The surface this binder covers is mostly helical, a mix of nonpolar and charged side chains drawn from both ends of the target chain. The target is a MarR family winged helix-turn-helix transcriptional regulator from Rhodococcus, and the binder is a 69-residue miniprotein that meets it with two helices. Every structure and binding effect described here is computed, not measured.

Target sequence: MQLLDIHHRLGLEHRTLTRTIDSALRRHGLTHAKFEILDALVSATTAMAIVPLATKLQRHWTTTSSTVERLEAQGLVTRNKNPDNRRQSLVETTARGRAVYSAAQQSLLTLIESP

Starting binder: SEHEEEFARDYKEALREFKKKFREENGLGPKEPLSDEHKGDLVRAFFDFVPEFMPAIKAKELRKFLLNQ

Predicted starting complex, target first:
């Protein structure tokens, strides 16, 4: 019973920590998955196709594609056909997407530096 | 509770060491302002730190339990 109590309490504390981190992102309309896509696109300085983006993030391409679709619906990224390969869509941030990314990054930095 | 206070202390200590290690690895002074590049690197490293902290704490608590049996 003592070992089960320790396990249960650590589980509660883990969930509280993850909820705090998620809350810092959610106030900007983001999940961790959305944030890491914006981070990758901002860092890349060029538009990226879904498969390279998913590979960079070590995610399955279907999950990445679904998250990009949600970001596009929020107006944070755009998808456009690659003029050199019409079967491929390229993703890049919008001006609003970059602004939301910067605000979210600052909220996370504030959380990291909090006493 | 005592466990909540211990967890908070352990987390704060681990976070402090994480930040110190990050600055050392990047050649940064303890209070040196972060560049935009380093801000991005810190946030990315933080997302690796969080999932590593919990297994380490669970292992610590298991060892304490077994040694006290």
């Amino acid at each position: 019973m003592q070992l089960l109590d320790i396990h249960h309490r650590l589980g509660l504390e883990h969930r509280t920590l993850t909820r705090t981190i998620d809350s810092a992102l959610r106030r900007h309309g983001l999940t961790h998955a959305k944030f890491e896509i914006l981070d990758a696109l901002v860092s890349a300085t060029t538009a990226m196709a879904i498969v390279p983006l998913a590979t960079k993030l070590q995610r399955h391409w279907t999950t990445t594609s679904s998250t990009v679709e949600r970001l596009e619906a929020q107006g944070l990224v755009t998808r456009n056909k690659n003029p050199d390969n019409r079967r491929q869509s390229l993703v890049e941030t919008t001006a609003r997407g970059r602004a939301v990314y910067s605000a979210a990054q600052q909220s996370l930095l504030t959380l990291i530096e909090s006493p | 509770s005592e466990h909540e206070e211990e967890f908070a202390r352990d987390y704060k200590e681990a976070l402090r060491e994480f930040k110190k290690k990050f600055r050392e690895e990047n050649g940064l002074g303890p209070k040196e302002p972060l560049s935009d590049e380093h801000k991005g690197d810190l946030v990315r490293a933080f997302f690796d730190f969080v999932p590593e902290f919990m297994p380490a704490i669970k292992a610590k608590e298991l060892r304490k339990f077994l040694l006290n049996q």

Each step alters the baseline, the best binder so far, which at first is the starting sequence.

Step 1 combines F7L, K39F and E61D, and scores far below the baseline. Beforehand, binder F7 on helix 1 rests on target E13, while K39 and E61 on helix 2 meet target L109 and the I6/L10 pair, respectively. The variant cannot be placed reliably on the target, so there are no new contacts to show which change is responsible.

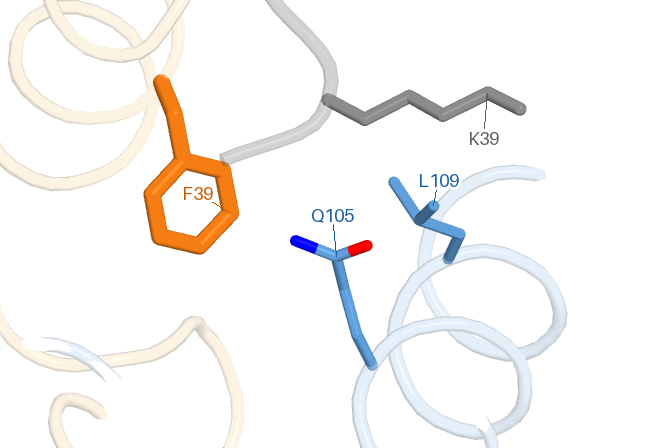
K39F overlaid on the baseline pose beside target Q105 and L109, with the old side chain gray, the new one orange and target residues blue. Only one of the repeated predictions is pictured each time, with dashes for its possible hydrogen bonds; the text counts only contacts that most of the models share.

In step 2, F47N, I57M and F65N make the binder much less likely to bind, by the model. Binder F47 sits among target I21, H32, F35 and L108, whereas the small, polar N47 only grazes H32. Binder M57 still meets target L10, and N65 keeps target I6 but gives up Q2 and L3. Emptying the largely nonpolar site around position 47 is a plausible main cost, though that change is not tested alone.

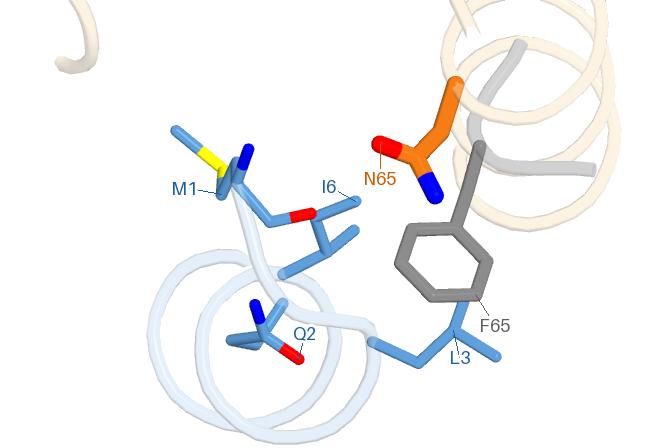
F65N with target M1, Q2, L3 and I6.

Step 3, F46L, is predicted to be very harmful. Leucine touches target I21 and I112 just as phenylalanine does, but the binder shifts: its H3 leaves target R9, its L15 leaves target I112, and its V50 moves from target I21 to L17. The ring probably fills a space that sets how both helices sit, which a smaller hydrophobic group does not reproduce.

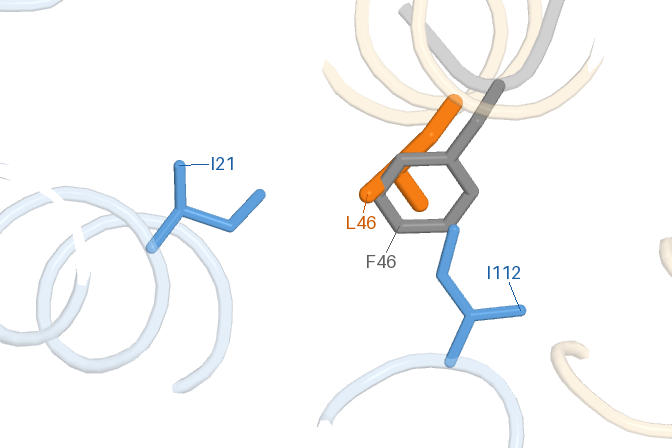
F46L with target I21 and I112.

With H3F, step 4 scores above the baseline. Histidine contacts only target R9, while phenylalanine also reaches M1 and L10. Nearby, binder F7 gains target L10 as binder M54 loses it, and binder E4 comes close to the like-charged target E13. A nonpolar ring seems better matched to the methionine and leucine here than the more polar histidine. H3F is carried forward.

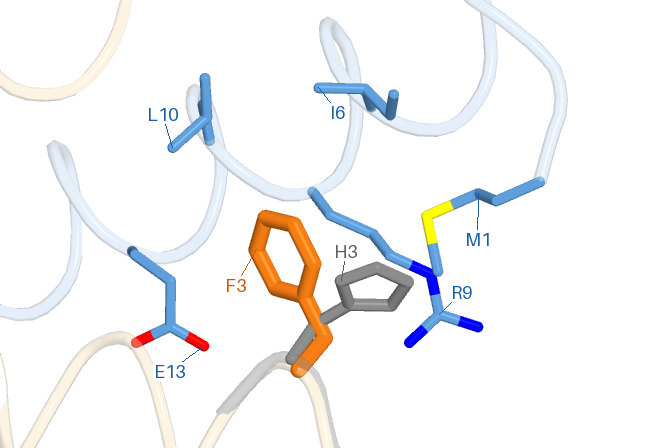
H3F among target M1, I6, R9, L10 and E13.

Step 5 brings K19H, K39W and M54F, and the model rates binding far less likely. In the baseline, binder K19 lies against target I112, hydrogen-bonds to its backbone and forms a salt bridge with E113. Binder K39 and M54 touch target L109 and H14, respectively. A shorter, mostly neutral histidine would struggle to replace that lysine, but the variant has no dependable pose in which to check this, and either new aromatic could contribute.

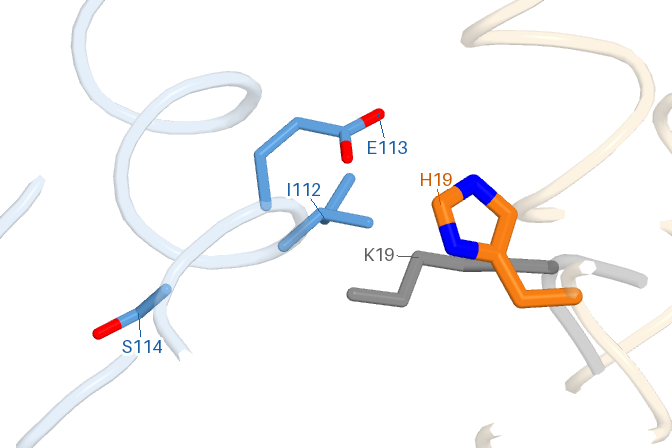
K19H superimposed on the baseline pose near target I112, E113 and S114.

R44D, in step 6, is predicted to be harmful. The arginine makes a salt bridge with target D39 and a hydrogen bond to S43. Aspartate loses both and sets a negative charge beside D39, so attraction presumably turns into repulsion.

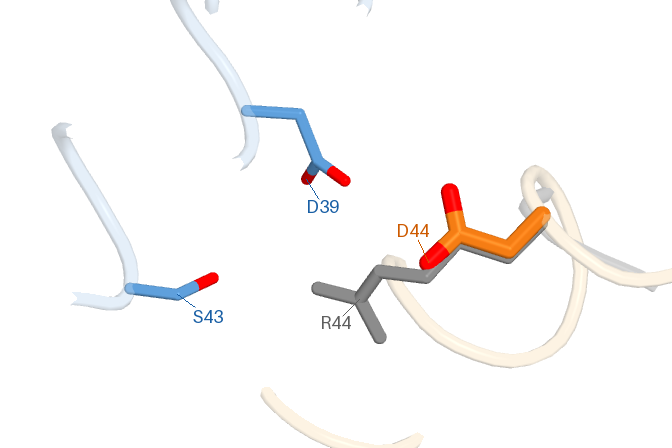
R44D facing target D39 and S43.

Step 7 tries E4D, K12V and L15F, which together score well below the baseline. Before the changes, binder E4 is near target E13, and binder K12 and L15 only brush target P115 and I112, respectively. Aspartate retains the negative charge at position 4. The model finds no convincing placement for this variant, and the light original contacts do not explain so large a drop.

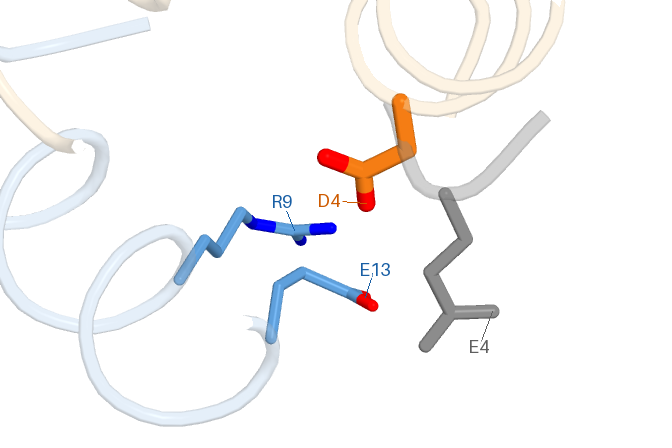
E4D laid over the baseline pose with target R9 and E13.

For step 8, F3E, F7V and V50I are predicted to do great harm. Binder E3 abandons target M1, R9 and L10 for L12. Binder V7 keeps target E13 but trades L10 for T16, and I50 keeps target I21 while losing L17. With binder E61 also drawing away, target L10 loses much of its cover, a likely cost that cannot be assigned to one change.

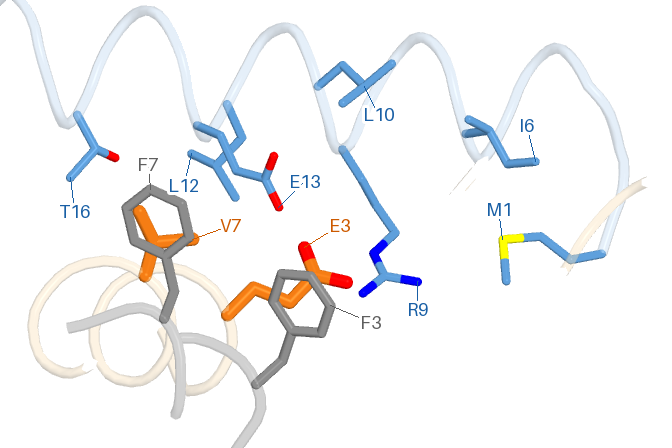
F3E and F7V with target M1, R9, L10, L12, E13 and T16.

Step 9 introduces E4R, K19R and L42I, and the result is more likely to bind, by the model. Binder R4 lies against target E13 and forms a salt bridge where like charges had been neighbors. Binder R19 preserves the lysine's interactions, adds a hydrogen bond to the backbone of target S114 and rests against E113. Binder I42 meets target I112 as leucine did. The arginines offer the clearest explanation, through charge pairing and extra hydrogen-bond donors, although neither is isolated. All three changes join the baseline.

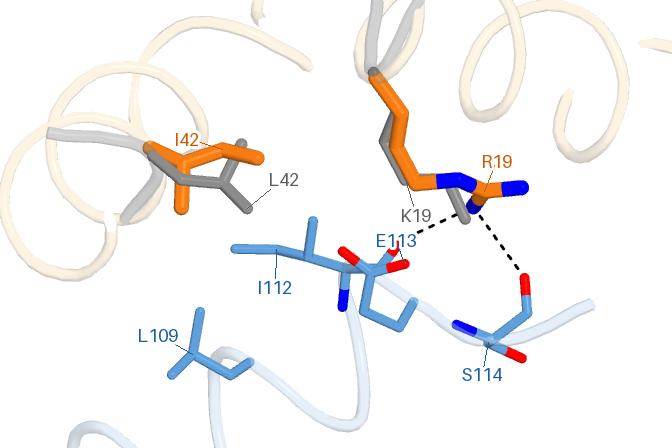
K19R and L42I beside target L109, I112, E113 and S114.

K12R, F46Y and L62V make up step 10 and score about level with the baseline. Binder R12 and V62 turn glancing contacts with target P115 and L3 into fuller ones, while binder I57 loses target L10. Binder Y46 retains target I21 and I112, suggesting that a ring of similar size is tolerated, at least in this combination. The changes are not kept.

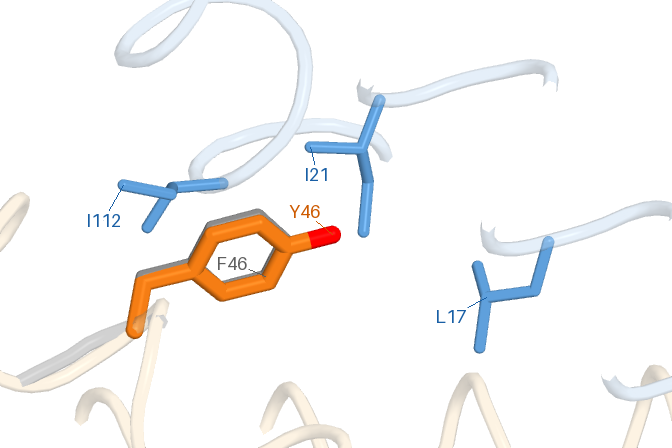
F46Y next to target L17, I21 and I112.

Step 11, F46W, scores below the baseline. Tryptophan holds on to target I21 and I112 and extends to L108 and L111, so lost contacts are not the explanation. Taken with the leucine and tyrosine variants, this suggests a site sized for a single six-membered ring, where a larger group can touch more and still fit less well.

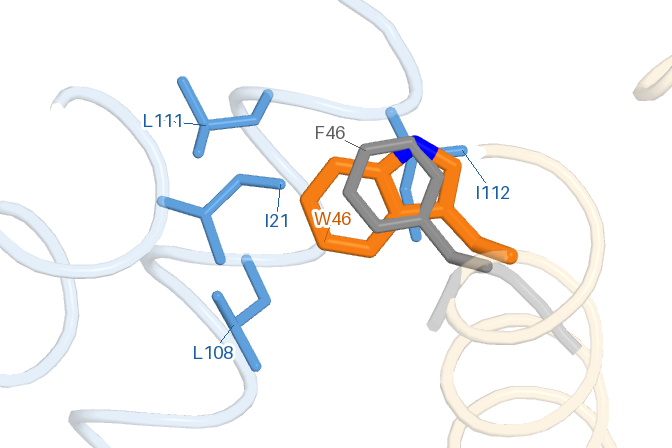
F46W among target I21, L108, L111 and I112.

In step 12, F3I, F53L and K58R lower the modelled likelihood of binding. Binder I3 keeps target M1, R9 and L10 and adds I6, and binder R58 adds target H14 to L10. However, position 53 loses its faint touch on target L17, binder V50 also leaves L17, and binder F7 leaves target L10. Thinner cover over these leucines may outweigh the gains, but the individual effects are unresolved.

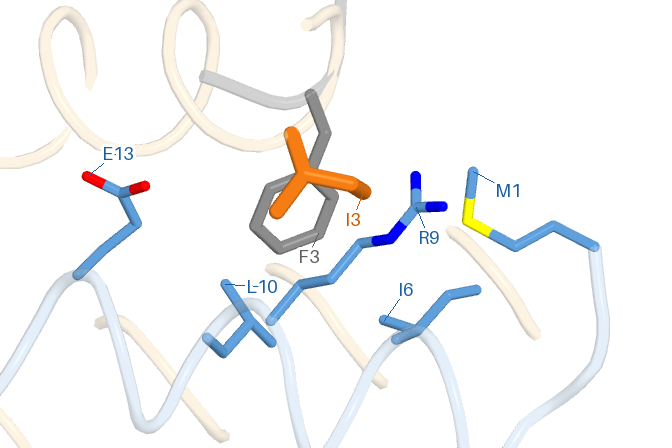
F3I with target M1, I6, R9, L10 and E13.

Step 13 tests F65H, which is predicted to be harmless but no help. Histidine stays against target L3 and I6 and loses Q2. This spot near the binder's end appears to accept a more polar ring. The baseline keeps F65.

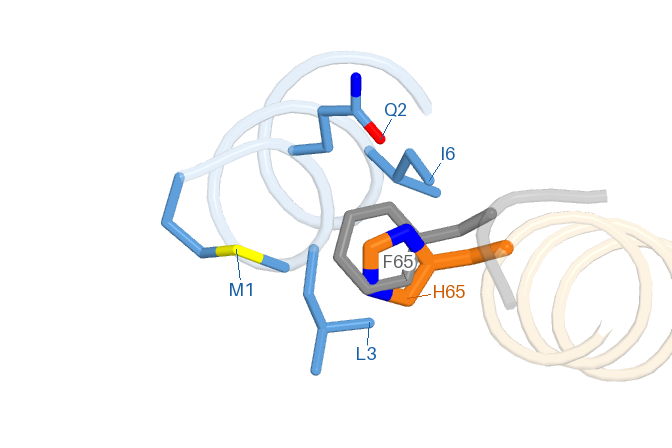
F65H near target M1, Q2, L3 and I6.

F65L, in step 14, scores much the same as the baseline and is not adopted. Leucine covers target Q2, L3 and I6 as phenylalanine does, though binder I57 and E61 slip off target L10. Position 65 apparently needs no aromatic ring, which adds indirect support for F47N as the costly change in step 2.

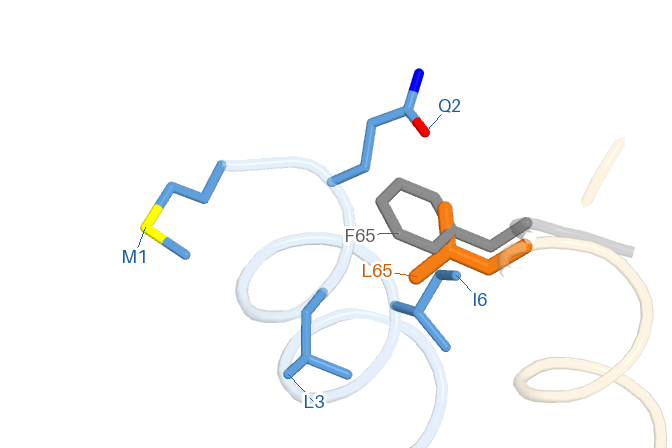
F65L alongside target M1, Q2, L3 and I6.

Step 15 makes the change F7Q, and binding becomes far less likely in the model. Glutamine still touches target E13 but no longer L10. Binder F3 also loses target L10, and the distant salt bridge between binder R19 and target E113 disappears. The ring at position 7 seems both to bury the leucine and to steady helix 1 along its length.

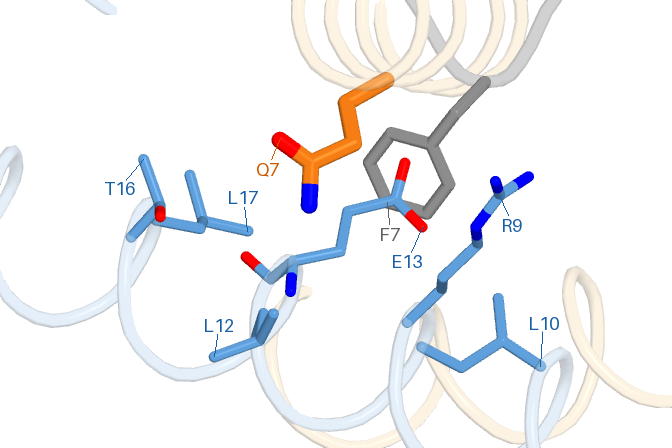
F7Q with target R9, L10, L12, E13, T16 and L17.

Step 16 combines Y11T, L15H and K39S, and is predicted to be severely harmful. In the baseline these binder residues lie against target L17, I112 and L109, respectively. Each replacement is smaller or more polar and would offer those side chains less nonpolar surface. That remains a guess, since the variant settles into no trustworthy pose.

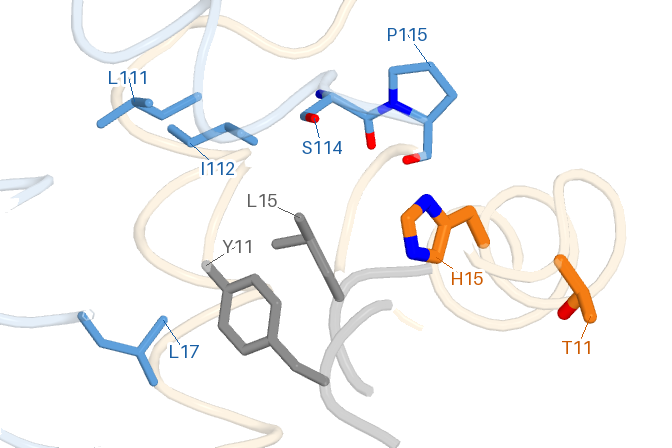
L15H and Y11T overlaid on the baseline pose with target L17, L111, I112, S114 and P115.

The best design overall is the one from step 9, carrying H3F, E4R, K19R and L42I. It scores far above the starting binder, and its interface is predicted with confidence.

Final binder: SEFREEFARDYKEALREFRKKFREENGLGPKEPLSDEHKGDIVRAFFDFVPEFMPAIKAKELRKFLLNQ

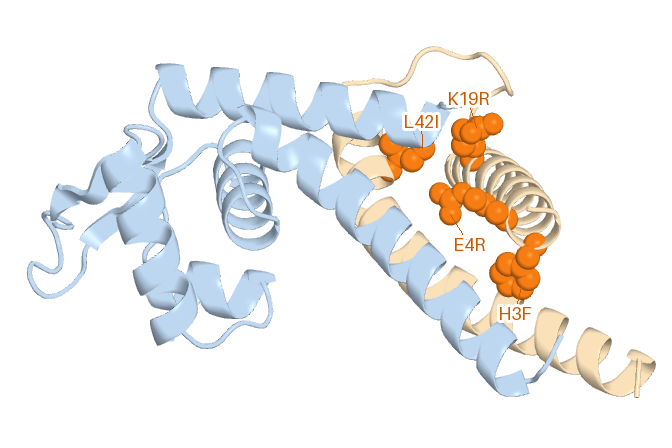
The whole final complex, with the target pale blue, the binder pale orange and the side chains from H3F, E4R, K19R and L42I as orange spheres.

Against this target, the predictions favor well-fitted aromatic rings in two areas. On binder helix 1, F3 and F7 cover target L10 and its neighbors, and each is supported by a single-change comparison. On helix 2, position 46 prefers a phenylalanine-sized ring against target I21 and I112. Binder F47 finishes among target L25, H32, F35 and L108 and looks worth keeping, on less direct evidence.

Around these rings, the favored design answers the target's acids with positive side chains: binder R4 pairs with target E13, R19 with target E113 and nearby backbone, and R44 with target D39. Binder Y11, L15 and K39 are safest left alone, though they change only in combinations, while position 65 accepts histidine or leucine. The predictions argue against an acid facing target D39, a polar replacement for binder F7, and either shrinking position 46 to leucine or enlarging it to tryptophan.